# Designing a minibinder for an archaeal ArsR family regulator

This site mixes exposed aromatic rings with acidic and basic side chains. A binder has to cover the greasy patches without stranding nearby charges away from water or a partner. The target is an ArsR family transcriptional regulator from a Candidatus Heimdallarchaeota archaeon, and the binder is a 74-residue protein with three helices. All structures and binding outcomes here are computed; none is measured.

Target sequence: MDSQDVITYNQEIVKVIKDDKTTKVIQDENLFPVLRYLQKGPMTINDLVGIFKKSGDEKSDKTIYRYLHTLIKAKLVAKAGKRIISITEDELKSETLYMRTAKAFIFPEALKHDPNIAEEGYCPVFNAARLLLKPVVDGKTLDSDYFQKFVFKIDRQRDEILIELFKNLDDETIRIINELNWRELEYCLSYSSWAALATVVDLKKEIAKCK

Starting binder: MRLKGNASRAERKAAREAYRFGRFLLRELKNDKDDLIRELRRDLKFAVRRFKRNPIRATFYHLRRAINKILQFV

In silico complex, binder last:
Amino acid sequence: MDSQDVITYNQEIVKVIKDDKTTKVIQDENLFPVLRYLQKGPMTINDLVGIFKKSGDEKSDKTIYRYLHTLIKAKLVAKAGKRIISITEDELKSETLYMRTAKAFIFPEALKHDPNIAEEGYCPVFNAARLLLKPVVDGKTLDSDYFQKFVFKIDRQRDEILIELFKNLDDETIRIINELNWRELEYCLSYSSWAALATVVDLKKEIAKCK
Amino acid sequence: MRLKGNASRAERKAAREAYRFGRFLLRELKNDKDDLIRELRRDLKFAVRRFKRNPIRATFYHLRRAINKILQFV
């Protein structure tokens, strides 16, 4: 009848995923749905069994336990606490709660891309973008290859800044960020990373070098 | 799906895996009603189509970013 969740795990706001091994675990077609379902909060194996059944892709409790074990080993999921269930006035039961180790995962993909390699020939996006920028650079035509390299270099710097923004947060800042929903957190990451980038890079000066 | 140019064996494999997983995500999220998920799926669909049409490092990079945006929140 009545239940109470006791949470004993401190979830991170973000977790940076740099390595290919962990990325392959997240991108496993059987494991990804587990991480997706855990987005809604801590869950027991029985909760996950029910969600998989409702989705039309029924999995046994033993299978889900194995998935959770793999995700725990990869440090993507943690045992978060216990759900205490009152079966009768005199009988209690507990079930292990599992949760994601972070609210959001950051994949710094620009760090995996060599910004000095421009594709010969063509990307229509960069070609159109460089022409749109003529008014910003006093009517000058930006070189397509240099502009492409500039874009990737800036993306790399922004990924680095995003990682740095979450280091050494004080408790007040953590509390305020933890009140954000995922859409608000996305905007927070975007606004803060672009604002921070603007304080360390003169973007107008740097783009003008792509002549 | 195969990267153009002088891509290494590892790069070509990563591109094939990303393309396959991107298509899996498009199927997995097809009927999701959440506005953020629908927006991210639409962006992924665009990235997948562009990569398919012209598989170069730039479109591969954008495909990876679209996938990872979904993985960040979903």

Each candidate makes replacements in the best design so far and is compared with it.

## The binder's first and third helices

Does Arg57Met sacrifice binding strength? Yes, predicted strength falls sharply. Arg57, in helix 3, lies against target Glu119 and hydrogen-bonds to it through the backbone. With methionine, no reliable pose emerges. A positive charge may suit this acidic neighbour, since methionine retains the backbone groups and much of the length.

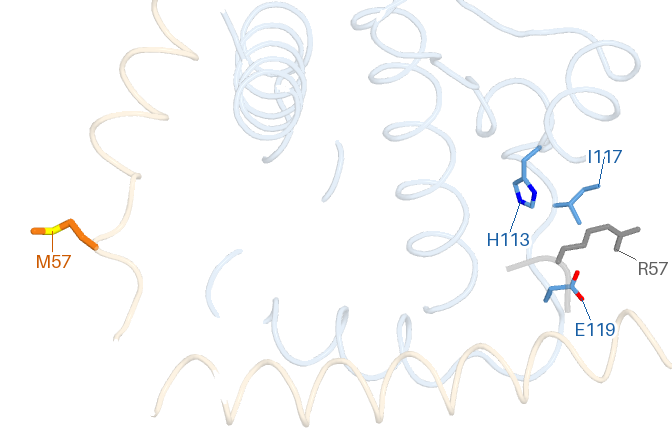
Arg57Met laid onto the earlier pose near target His113, Ile117 and Glu119, with the old side chain gray, the new one orange and target residues blue. Only one of the repeated predictions is pictured each time, with dashes for its possible hydrogen bonds; only those that persist from model to model count as bonds in the text.

Does the Arg20Lys candidate bind more tightly or more loosely? More tightly, the prediction says, so it becomes the best design so far. Arg20, in helix 1, has no lasting contact with the target. Lysine keeps the charge and just grazes target Glu29, while binder Val74 loses touch with target Arg36. These small changes do not explain the gain.

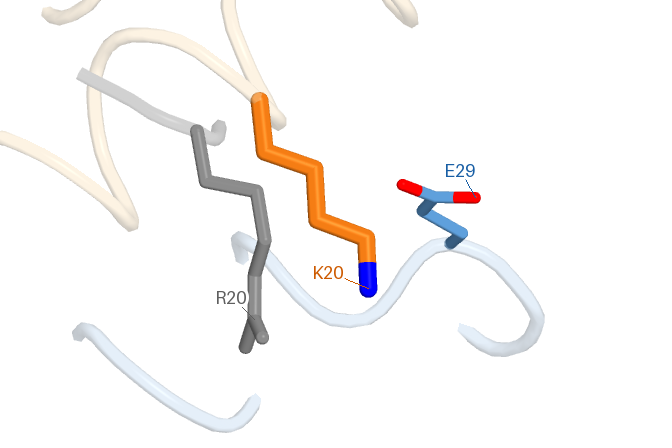
Arg20Lys beside target Glu29.

Does Phe24Val strengthen the binder's hold? No, modelled binding gets weaker. From helix 1, Phe24 rests against target Glu29, Phe32 and Pro33. Valine reaches only Glu29, apparently too short to cover the hydrophobic patch.

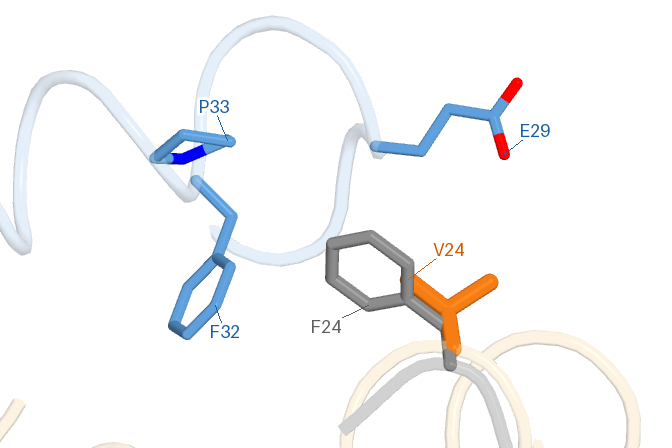
Phe24Val with target Glu29, Phe32 and Pro33.

Does Ala58His cost binding strength? Yes, computed strength drops. Ala58, in helix 3, nestles against target Gly121 and Tyr122. Histidine keeps Tyr122 but trades Gly121 for Phe126. Elsewhere, binder Tyr61 gains target Phe152 and binder Val74 regains target Arg36. Despite these additions, a larger, polar ring seems a poorer fit for the spot.

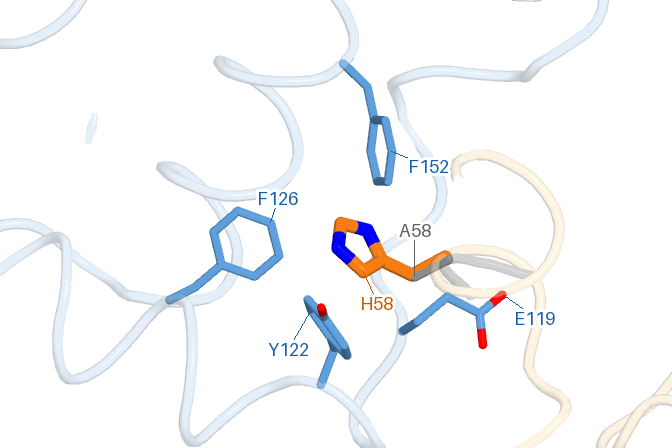
Ala58His, with the old binder laid onto the new pose, near target Glu119, Tyr122, Phe126 and Phe152.

Is binding tighter or looser with Phe24Ile? It is predicted to be much looser. Like valine, isoleucine retains target Glu29 and gives up Phe32 and Pro33, and binder Glu28 also parts from target Phe32. Hydrophobicity alone appears insufficient: both branched side chains lack the ring's reach and flat face.

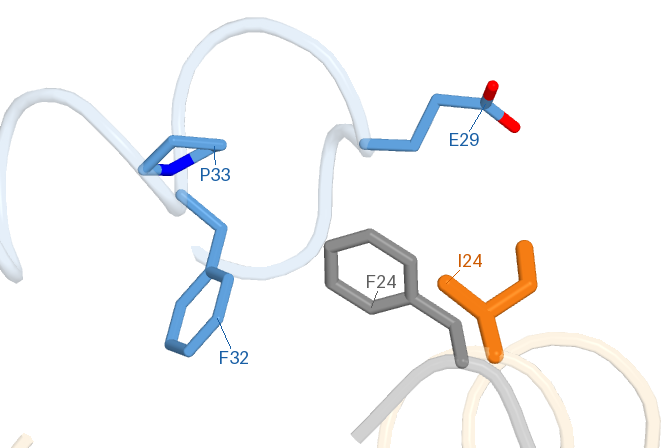
Phe24Ile with target Glu29, Phe32 and Pro33.

## The helix faces and the binder's tail

Do Phe24Arg, Leu29Gln and Arg65Tyr together strengthen the hold? No, predicted binding is far weaker, and the complex cannot be placed with confidence. In helix 1, polar side chains replace the ring over target Phe32 and Pro33 and the leucine against target Arg36. In helix 3, tyrosine cannot reproduce Arg65's salt bridge to target Asp155. Any of these could contribute.

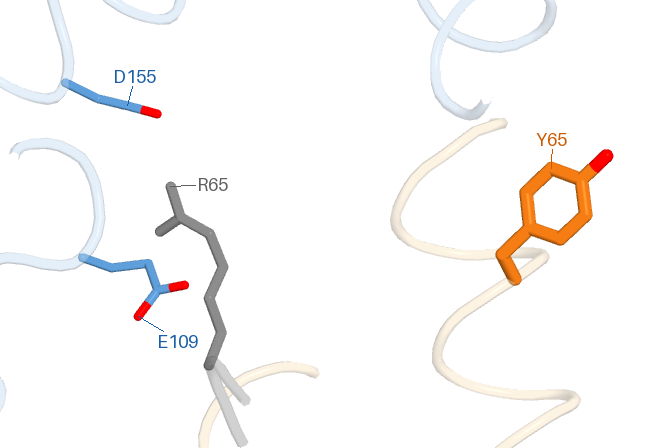
Arg65Tyr laid onto the earlier pose, near target Glu109 and Asp155.

Does combining Asn68Arg, Gln72Met and Phe73Gln sacrifice strength? Yes, the modelled loss is large. In helix 3, arginine stays against target Phe107 but swaps Asn68's hydrogen bond to target Glu109 for one to the Phe107 backbone. Methionine loses Gln72's backbone pairing with target Phe105 and only brushes that region.

In the tail, Gln73 retains target Gln39 and Trp182 but leaves Leu185 and Glu186. Salt bridges from binder Glu39 to target Arg183 and binder Lys69 to target Glu186 also disappear. The damage is too widespread to assign to one replacement.

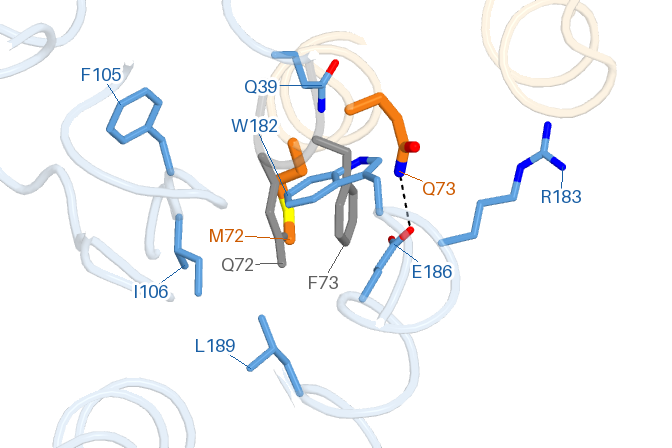
Phe73Gln and Gln72Met with target Gln39, Phe105, Ile106, Trp182, Arg183, Glu186 and Leu189.

Does a candidate with Leu29Gln, Asp32Val and Phe73His bind more tightly or more loosely? Far more loosely in the prediction. The pose shifts, and Gln29 merely skims target Arg36, where leucine sat firmly. Valine, in the loop after helix 1, removes Asp32's salt bridge to that arginine. Of Phe73's target partners, histidine keeps only Trp182, and binder Gln72 comes away from target Phe105. Disturbing both the Arg36 contacts and the tail plausibly unseats the binder.

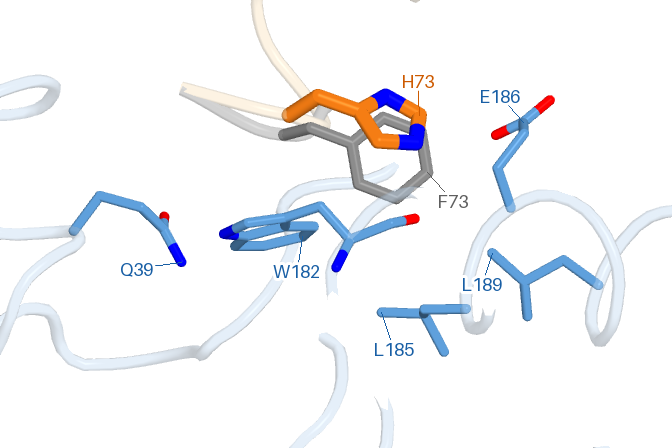
Phe73His with target Gln39, Trp182, Leu185, Glu186 and Leu189.

## The binder's second helix and its neighbours

Does Lys52Ala strengthen the hold? No, computed binding stays roughly where it was, and lysine is retained. Neither side chain makes steady contact with the target from this helix 2 position, which probably explains the indifference.

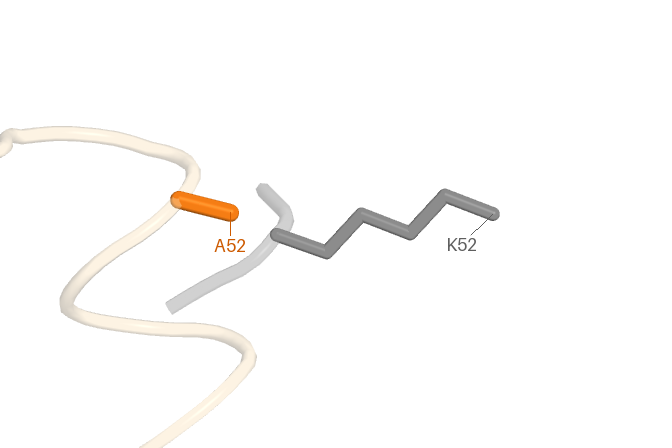
Lys52Ala, with no target residue close enough to be drawn.

Does Phe21Ala give up binding strength? Yes, a great deal is predicted to go. Phe21, in helix 1, sits against target Gln27 and Phe32. Alanine removes the whole ring and leaves no dependable pose, suggesting that this contact anchors the helix.

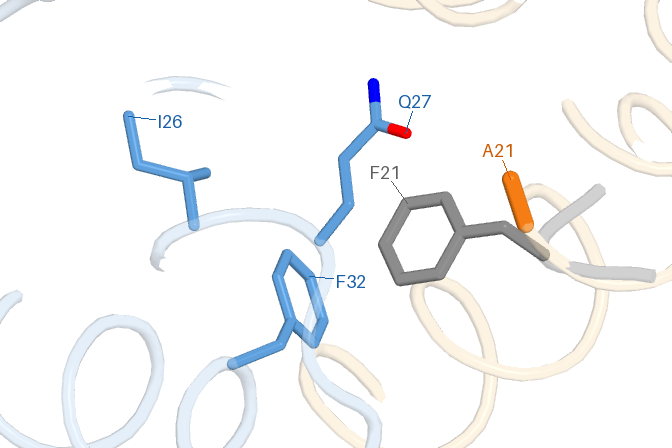
Phe21Ala laid onto the earlier pose, near target Ile26, Gln27 and Phe32.

Do Glu39Lys, Ile56Leu and Arg64Pro make binding tighter or looser? Much looser, according to the model. Reversing the charge at position 39 in helix 2 removes the salt bridge to target Arg183. Loop residue 56 still only grazes target Gly121. Proline loses Arg64's salt bridge to target Glu109 and may distort helix 3, which would fit the loss of backbone hydrogen bonds from binder Gln72 and Phe73. The separate effects are unresolved.

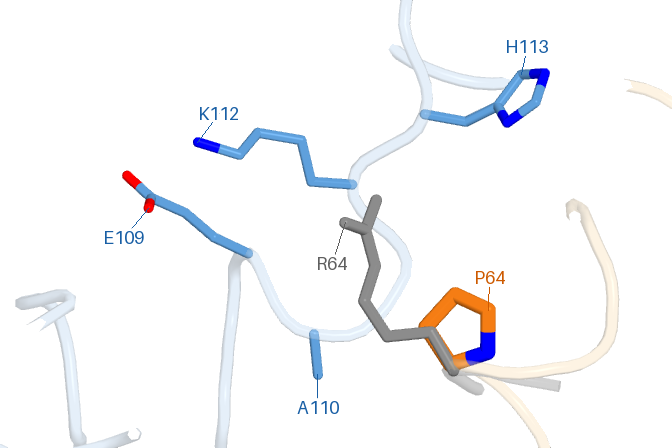
Arg64Pro near target Glu109, Ala110, Lys112 and His113.

Do Leu36Phe, Ile56Glu and Arg64Tyr strengthen the hold? No, predicted binding is about the same, and none is carried forward. In helix 2, phenylalanine keeps leucine's contacts with target Trp182 and Arg183 and adds Glu186. Glu56 and Tyr64 make no lasting target contact, but binder Arg65 takes over the salt bridge to target Glu109. Arg64 thus seems dispensable in this combination, perhaps because its neighbour supplies the charge.

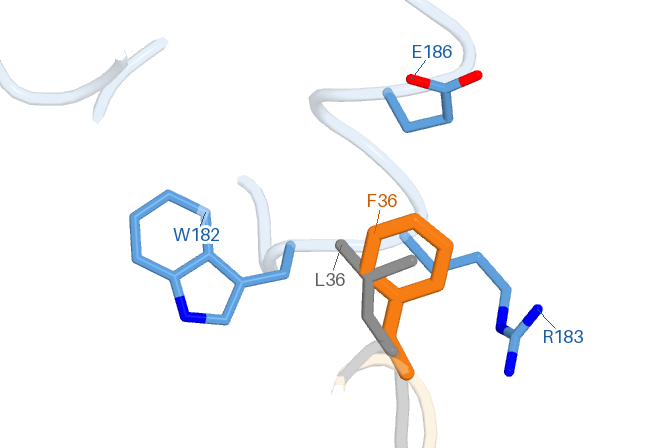
Leu36Phe with target Trp182, Arg183 and Glu186.

## Around target Phe32 and Arg36

Does Phe21His sacrifice strength? Yes, computed strength falls steeply. Histidine offers a ring where Phe21 meets target Gln27 and Phe32, yet no trustworthy pose results. Together with the alanine result, this suggests that the position needs a large, nonpolar side chain.

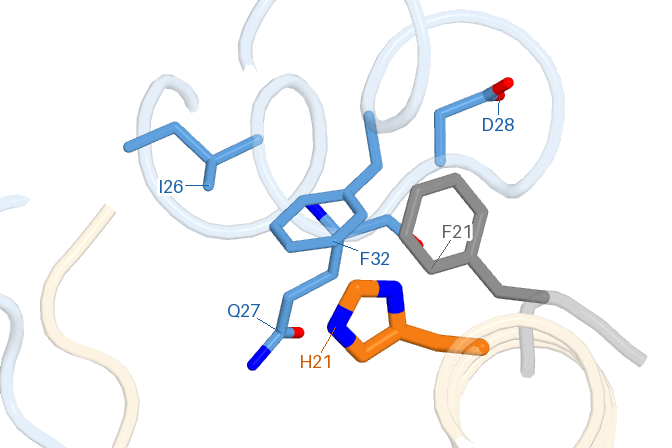
Phe21His laid onto the earlier pose, near target Ile26, Gln27, Asp28 and Phe32.

Is binding tighter or looser with Glu28Phe, Leu29Phe and Leu71Ile? Tighter in the prediction, and this candidate becomes the best design so far. In helix 1, Phe28 gives up glutamate's salt bridge and backbone hydrogen bond to target Arg36 but spreads across target Phe32, Pro33, Arg36 and Tyr37. Phe29 keeps Arg36 and adds Phe32. In helix 3, Ile71 retains target Phe32 and Phe107 while releasing Ile26 and Gln27.

Binder Asn68 now hydrogen-bonds to target Gln27, binder Gln72 moves from target Phe105 to Phe107, and binder Phe24 leaves target Phe32. Rings can lie favorably against both aromatics and arginine, so broader coverage may outweigh the lost bonds, though no replacement can be credited alone.

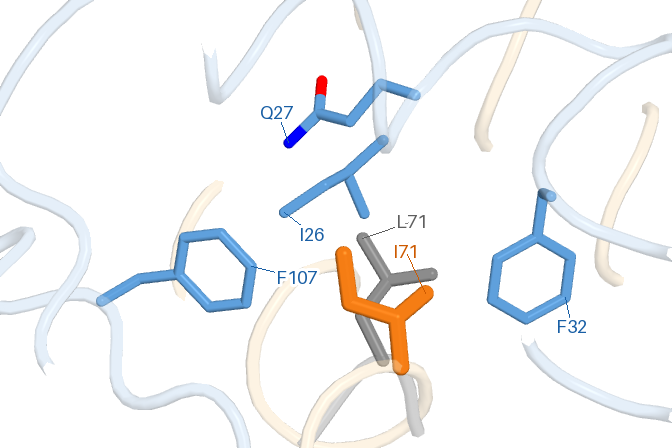
Leu71Ile with target Ile26, Gln27, Phe32 and Phe107.

Does Val74Thr strengthen the hold? No, modelled binding is roughly unchanged, so valine stays. The similarly shaped threonine keeps the binder's tail against target Arg36, while the backbone hydrogen bond moves from target Gln39 to Arg36. Binder Phe21 gains target Asp28 and binder Ile71 gains target Ile26, but binder Gln72 loses target Phe107. These exchanges seem to balance.

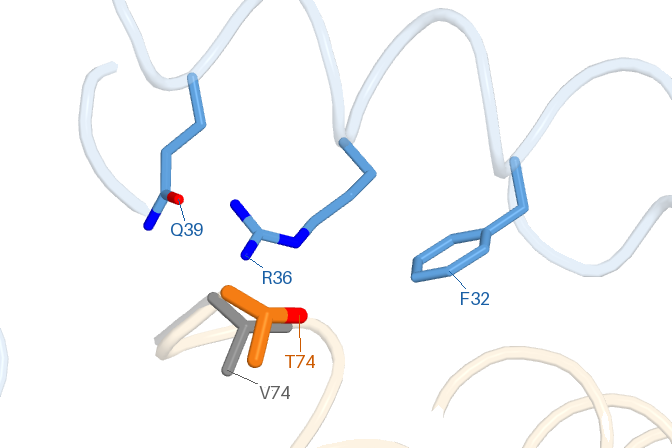
Val74Thr with target Phe32, Arg36 and Gln39.

## What this target wants

The best design overall carries Arg20Lys, Glu28Phe, Leu29Phe and Leu71Ile. It is predicted to bind far better than the starting design, with a confidently modelled interface.

Final binder: MRLKGNASRAERKAAREAYKFGRFLLRFFKNDKDDLIRELRRDLKFAVRRFKRNPIRATFYHLRRAINKIIQFV

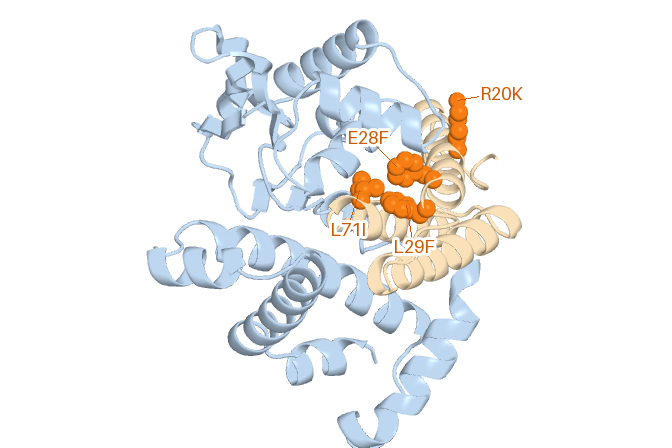
The whole final complex, with the target pale blue, the binder pale orange and side chains that differ from the start as orange spheres.

The predictions favor a broad aromatic face on binder helix 1, covering target Phe32, Pro33 and Arg36. The evidence is clearest for phenylalanine at binder positions 21 and 24, while Phe28, Phe29 and Ile71 are supported as a group. The predictions also favor binder Arg57 beside target Glu119, a small residue at 58 against target Tyr122 and, for unclear reasons, lysine at 20.

Less directly, they support keeping binder Phe73 near target Glu186 and pairing the target's charges: binder Asp32 with Arg36, binder Glu39 with Arg183, and an arginine at 64 or 65 with Glu109. Binder position 52 tolerates alanine, and 74 tolerates threonine.

The predictions argue against alanine or histidine at binder position 21, valine or isoleucine at 24, methionine at 57 and histidine at 58. Polar residues at 29 or 73, charge reversal at 39 and proline in helix 3 also look risky, although each appears only alongside other replacements.